Mutations in a nanobody designed against a GNAT family acetyltransferase

The starting design is a nanobody modelled against a GNAT family acetyltransferase from Bacillales, with its CDR loops and part of its framework lying across the target's strands and neighbouring loops.

Target sequence: MWPDRELDYIKLKDDEMGQHYGLFVSDQLVSVISLFIENNEAQFRKFATLAGQQGQGYGSQLLSYTIQQAKQAGVQRIYCNARTEKTGFYSKFGLLPTGDSFVRGGKSYVIMERVYAASSSTSHHDSSSEA

Starting nanobody: QVKLQESGGGLVQPGGSLRLSCASSVPIEGDDYLGWYRQAPGKQRELVAGIYLPTSTRYADSVKGRFTISRDDAKNTVFLQMNSLTTEDTAVYYCNAAFLDGDYLLDYWGQGTQVTVSS

Predicted complex (target, then binder):
């Protein structure tokens, strides 16, 4: 039998405070993220997945969706404040550590980014392979 | 410990109205994800209405125009106004709240309140 699970990517709100997305699985909200676009750069924040549903790939699916939305908006850079132990996860999405790091609440963070050069990537046949 | 307490369910005739309330033992904040779900006998639990971030709402197609979700943060309460009820609305209704805590959504469910629409 085919699985009856359904994935829905929903823009929950779009206002001056950002574009807020949710991923629903069979009508249940399982992951959320907020995307903030300014000066042709996008920052994502408030990226969280339902505690009982981690490890199912929902966070990865929502982040991939959100990166695609940022690219469609024409941003030249996407970034986040990543926990140092999470850099491997974000690297799968083409984000690379910057030299900017900090400690907050006893936890180490590094700013991770992906830059879309205006002239260097435009000759590719497949823009989705920019990682 | 977070507790959600539903009230307002009961027996009502078709065409009637009910107002469900869900009281939270902790403050409801603007970043919270609040909703009502329902489960009819033999069916999966389904979303009825959600209110996300202070004002953004989402409704199941079957209830649009008849049901309204709202919140009163001063009272830590979420409401579901249900109008023009039909027998298809008979179900146990559950309040759900998901709170953002770092990389996690921590969700909580009420015990459920029965709504029965019958002539």
């Amino acid at each position: 039998m085919w699985p009856d699970r359904e994935l829905d990517y929903i823009k929950l709100k779009d206002d001056e405070m950002g574009q807020h997305y949710g991923l629903f699985v069979s009508d249940q909200l399982v992951s959320v993220i907020s995307l903030f676009i300014e000066n042709n750069e996008a920052q994502f924040r408030k990226f969280a997945t339902l505690a009982g549903q981690q490890g199912q790939g929902y966070g990865s699916q929502l982040l991939s969706y959100t990166i695609q939305q940022a690219k469609q908006a024409g941003v030249q850079r996407i970034y986040c404040n990543a926990r140092t132990e999470k850099t491997g996860f974000y690297s799968k999405f083409g984000l690379l550590p910057t030299g900017d790091s900090f400690v907050r609440g006893g936890k180490s963070y590094v700013i991770m980014e992906r830059v879309y050069a205006a002239s260097s990537s435009t000759s590719h046949h497949d823009s989705s392979s920019e990682a | 410990q977070v507790k959600l307490q539903e009230s307002g369910g009961g027996l009502v005739q078709p065409g009637g109205s009910l107002r469900l309330s869900c009281a939270s033992s902790v403050p409801i904040e603007g970043d919270d994800y609040l909703g009502w779900y329902r489960q009819a006998p033999g069916k999966q639990r389904e979303l009825v209405a959600g209110i996300y971030l202070p004002t953004s709402t989402r409704y199941a197609d079957s209830v649009k125009g008849r049901f309204t979700i709202s919140r009163d943060d001063a009272k830590n309460t979420v409401f579901l106004q249900m109008n023009s009820l039909t027998t298809e609305d008979t179900a146990v209704y559950y309040c759900n709240a998901a709170f953002l805590d770092g990389d996690y959504l921590l969700d909580y469910w009420g015990q459920g309140t029965q709504v029965t629409v019958s002539s």

Residues are numbered sequentially along each chain, without an antibody numbering scheme. In CDR3, L105 nestles against target V32, A48, T49 and L50, its backbone hydrogen-bonded to that of target T49 and A51. Binder Y33 and Y52 cover a hydrophobic patch formed by target L12, F24, L29 and V32. Binder D31 and D103 form salt bridges with target K46 and K86, respectively, and the framework meets target D27.

Every structure and outcome here is computed, and nothing was measured. Each mutant is made from and compared with the baseline, the best design up to that point.

1. What does L105R do in CDR3? Prediction: It is expected to hurt badly. The leucine lies against target V32, A48, T49 and L50, whereas the arginine mutant cannot be placed reliably on the target. A long, charged side chain probably suits this largely nonpolar site poorly. The baseline keeps leucine.

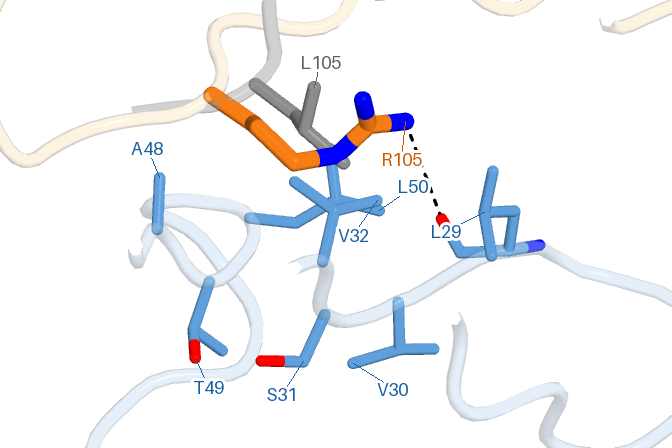
L105R is shown with the old side chain gray, the new one orange, and target residues including V32, A48, T49 and L50 blue. Dashes in these pictures mark polar contacts in a single prediction; the description keeps to bonds found in a majority of the models.

2. How do G30S in CDR1 and Y104T and D107P in CDR3 fare together? Prediction: They are predicted to be beneficial, and this mutant becomes the baseline. Binder Y104 rests against target A51 and Q54; threonine keeps the A51 contact and hydrogen-bonds to Q54. Proline takes over the aspartate's contact with target L50, removing a charge beside a nonpolar side chain and perhaps stiffening the loop. Binder position 30 makes no consistent contact before or after. No single mutation can be credited.

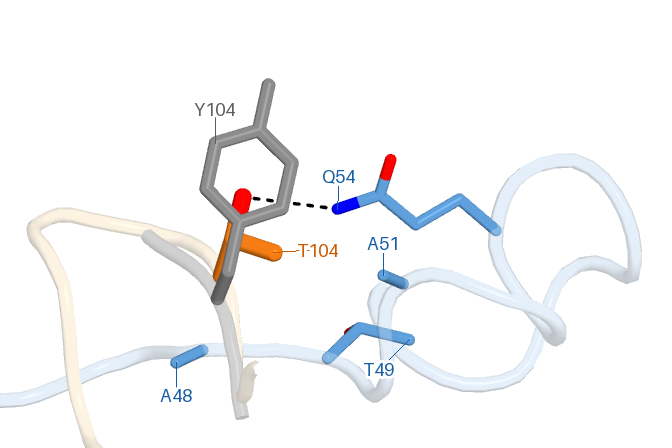
Y104T is shown with target A48, T49, A51 and Q54.

3. What follows from L105E, which puts an acid in CDR3? Prediction: It is predicted to be severely deleterious and is discarded. The leucine's fit against target V32, A48, T49 and L50 gives way to no dependable binding arrangement. Since both signs of charge fare badly, the likely problem is the cost of burying a charge here.

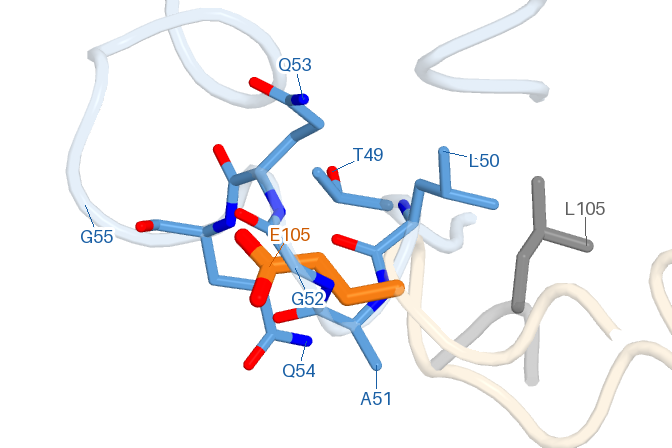
L105E is laid onto the earlier design's pose, near target T49, L50, A51 and Q54.

4. Does L105I, a swap between isomers, matter? Prediction: It is predicted to be neutral. Isoleucine preserves the leucine's contacts, including the backbone hydrogen bonds to target T49 and A51, and also reaches target S31. The site appears to accept a differently branched hydrocarbon of the same size. The baseline is unchanged.

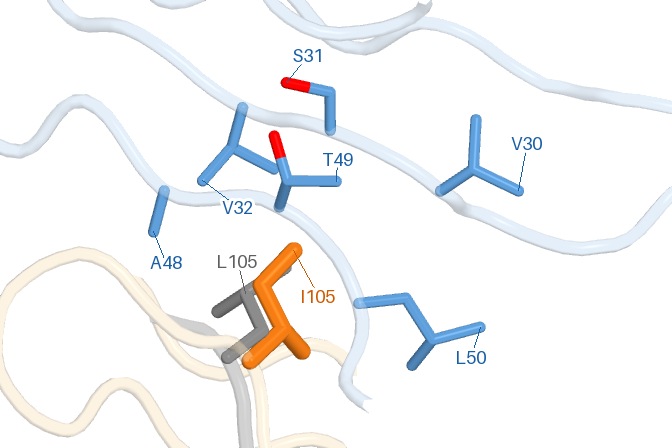
L105I is shown among target S31, V32, A48, T49 and L50.

5. What happens when Y33A in CDR1 accompanies L105M? Prediction: The pair is predicted to be tolerated, without gain, and is not adopted. In this baseline Y33 leans on target L29, which alanine only grazes. Methionine loses the leucine's contact with target A48 but adds target V30 and S31 and keeps the backbone pairing. A flexible, nonpolar chain seems able to stand in for leucine, though the mutations could offset each other.

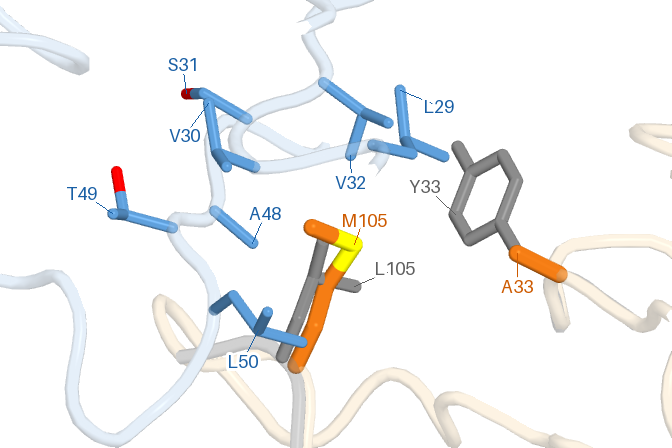
L105M and Y33A are shown with target L29, V30, S31, V32 and L50.

6. What is the effect of A98L, near the start of CDR3? Prediction: It is predicted to strengthen binding and joins the baseline. Alanine scarcely reaches target L50, while leucine settles against both L29 and L50 on the target's strands. As the only mutation, it earns the credit, probably by filling a gap between hydrophobic side chains.

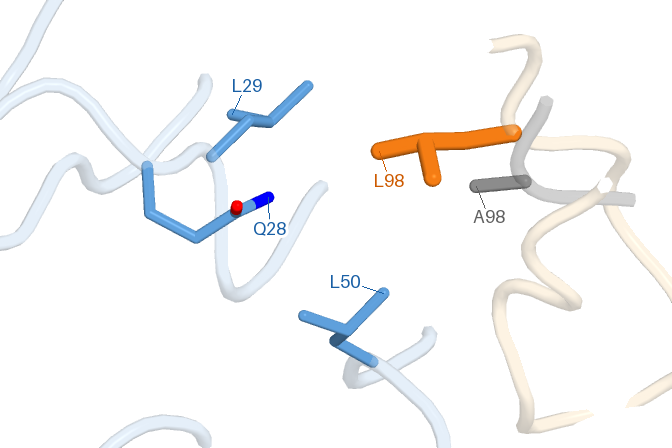
A98L is shown beside target Q28, L29 and L50.

7. How does L98F fare at the same position? Prediction: It is predicted to weaken binding, so leucine stays. Phenylalanine retains the contact with target L50 but loses target L29, which binder L105 now touches. The broad, rigid ring may fit between the target's leucines less well than an aliphatic chain.

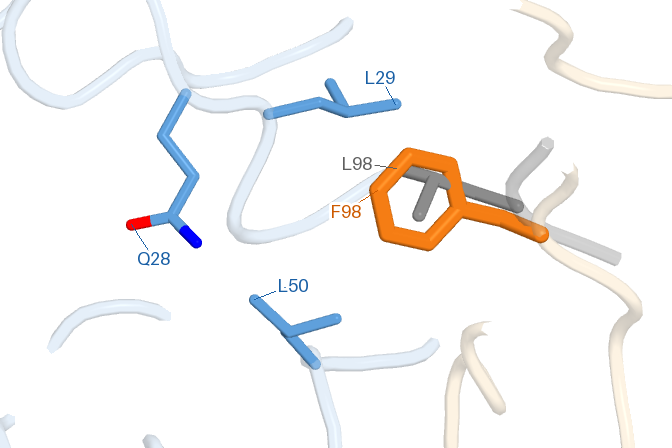
L98F is shown beside target Q28, L29 and L50.

8. What does S30T change in CDR1? Prediction: It is expected to make little difference. Serine has no lasting contact, and threonine merely brushes target K13, which binder S56 also now meets. The position seems too peripheral for an added methyl group to matter, and the baseline keeps serine.

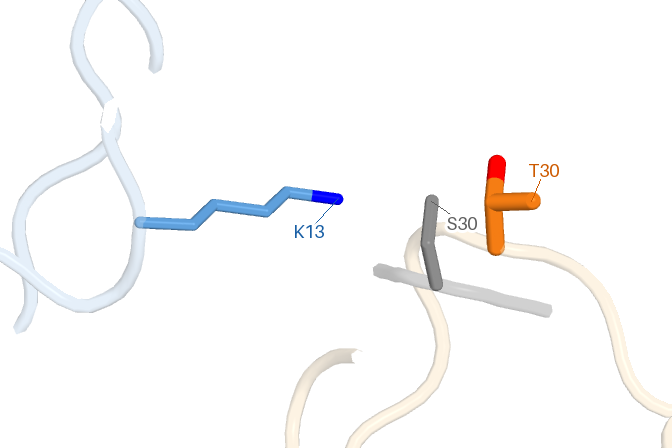
S30T is shown near target K13.

9. What comes of shortening side chains with L53G in CDR2 and T104S in CDR3? Prediction: The combination is predicted to be neutral and is not carried forward. Glycine gives up most of the leucine's contact with target K13. Serine loses target A51 but, with a hydroxyl like threonine's, still hydrogen-bonds to target Q54. Nearby, binder Y33 shifts from target L12 and V32 to F24, binder Y52 shifts from target F24 to K13, and binder R58 gains a hydrogen bond to the backbone of target S26. These adjustments may compensate for the losses.

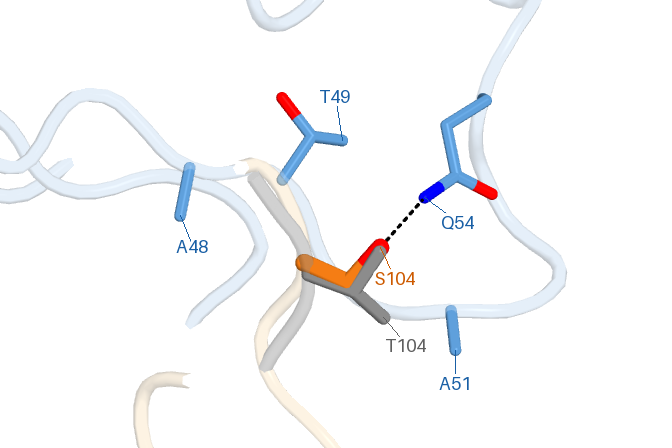
T104S is shown with target A48, T49, A51 and Q54.

10. How does the design respond to Y33V alone? Prediction: The mutation is predicted to be tolerated, with no advantage, so tyrosine remains. In the current baseline the ring spans target L12, L29 and V32, whereas valine reaches only L29. The wider aromatic coverage therefore appears dispensable.

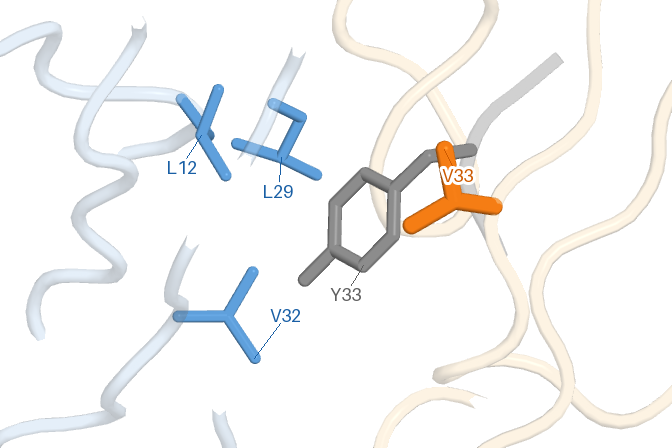
Y33V is shown with target L12, L29 and V32.

11. What about L98I in CDR3? Prediction: It is expected neither to help nor to hurt, and the baseline stands. Like leucine, isoleucine bridges target L29 and L50. Elsewhere, binder L105 gains target S31 and binder Y52 loses target L29. Taken with alanine and phenylalanine, this suggests that reaching both target leucines is what counts at binder position 98.

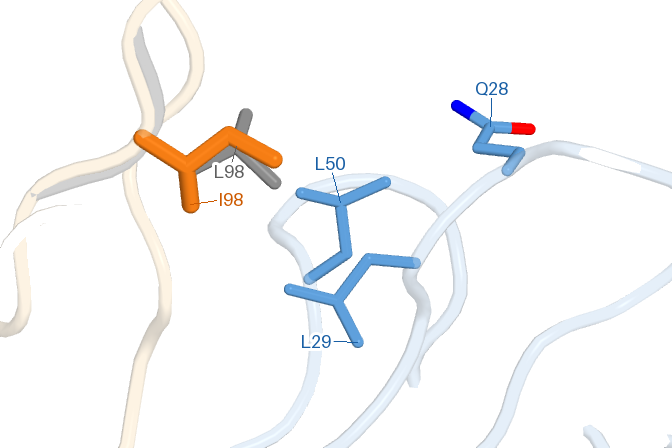
L98I is shown beside target Q28, L29 and L50.

12. What results from Y33L in CDR1 with L106F and P107W in CDR3? Prediction: The set is predicted to be highly damaging and is dropped. Binder L33 keeps target L29 but loses L12 and V32. Binder F106 presses on target A51, which the leucine only skimmed, W107 replaces proline against target L50, and binder L100 gains target A48. These contacts do not explain so large a setback. Since valine at position 33 loses the same contacts harmlessly, the bulky CDR3 rings or the missing proline are plausible causes, though none is tested alone.

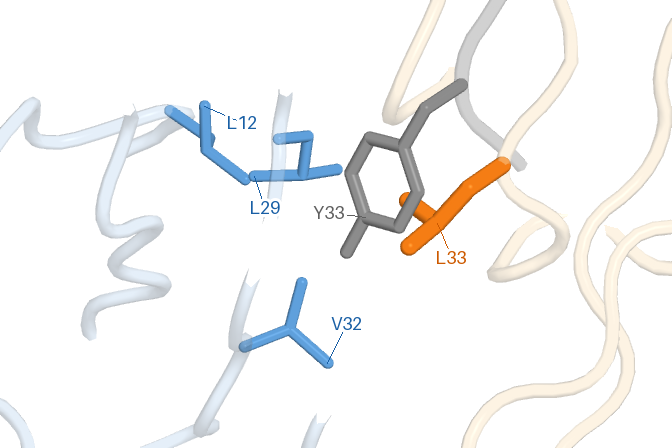
Y33L is shown with target L12, L29 and V32.

13. How do P54I and R58M act together in CDR2? Prediction: They are predicted to be advantageous, and both enter the baseline. Methionine keeps the arginine's contact with target F24 but gives up its salt bridge to target D8. Neither residue at binder position 54 touches the target consistently. Binder L53 gains a backbone hydrogen bond to target K13, while binder D31 loses its salt bridge to target K46 and binder Y52 loses target L29. A nonpolar neighbour may suit F24 better, or removing proline may let the loop settle, but these effects cannot be separated.

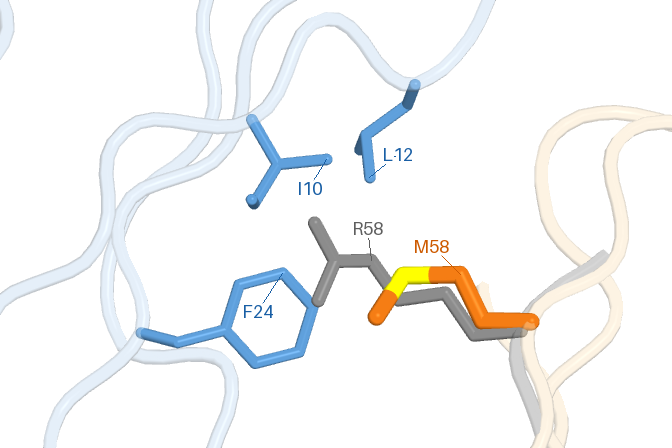
R58M is shown with target I10, L12 and F24, the old binder laid onto the new pose.

14. What do the adjacent CDR3 mutations T104Q and L105F produce? Prediction: They are predicted to weaken binding greatly, and neither is kept. Glutamine loses the threonine's hydrogen bond to target Q54 and makes only glancing contacts. Phenylalanine maintains the backbone pairing but no longer packs against target T49. Binder Y33 loses target L12 and V32, and binder Y52 trades target F24 for V32, although binder D31 regains its salt bridge to target K46. The larger side chains may disturb how the nanobody sits, and either could be responsible.

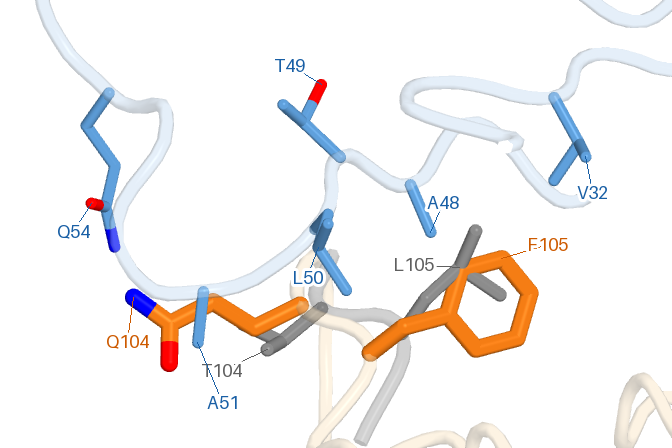
L105F and T104Q are shown with target V32, A48, T49, L50, A51 and Q54.

15. What does D103Y do in CDR3? Prediction: It is predicted to be neutral, so aspartate stays. The salt bridge to target K86 disappears, but tyrosine lies against target R83, E85 and K86 and hydrogen-bonds to E85. The backbone hydrogen bonds to target T49 and Q54 persist, and binder D31 recovers its salt bridge to target K46. Gains and losses apparently balance.

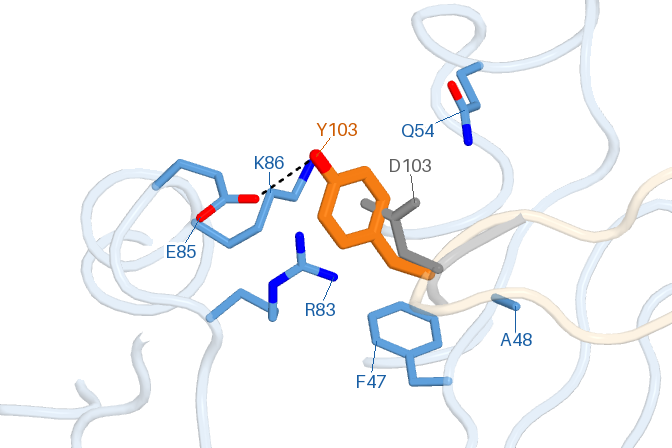
D103Y is shown with target Q54, R83, E85 and K86.

The best design overall is mutant 13, carrying G30S, P54I, R58M, A98L, Y104T and D107P. It is predicted to bind far better than the starting nanobody, and its interface is modelled with confidence.

Final nanobody: QVKLQESGGGLVQPGGSLRLSCASSVPIESDDYLGWYRQAPGKQRELVAGIYLITSTMYADSVKGRFTISRDDAKNTVFLQMNSLTTEDTAVYYCNALFLDGDTLLPYWGQGTQVTVSS

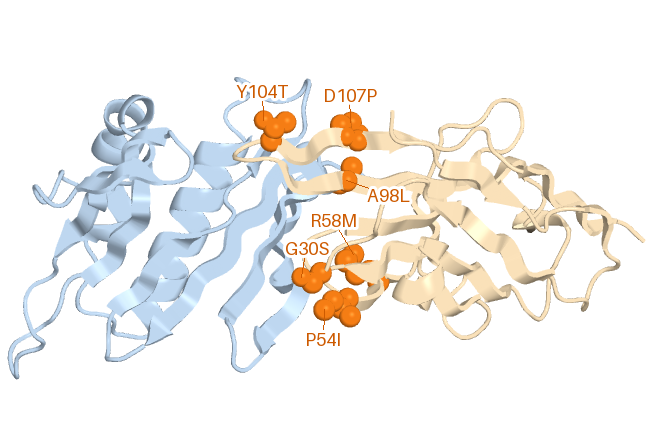
The final complex is shown with the target pale blue, the binder pale orange, and side chains that differ from the start as orange spheres.

For this target, the predictions favor a CDR3 whose backbone pairs with target T49 and A51, anchored by a nonaromatic hydrophobic residue at binder position 105: leucine, isoleucine or probably methionine. They favor leucine or isoleucine at position 98, spanning target L29 and L50. With less certainty, because the mutations come in groups, they favor a small hydroxyl residue at 104 facing target Q54, proline at 107 against target L50, and methionine at 58 against target F24, accompanied by isoleucine at 54. Binder positions 30, 33, 53 and 103 appear more permissive. The predictions argue against charge at 105 and phenylalanine at 98 and, more tentatively, against enlarging several side chains across 104 to 107.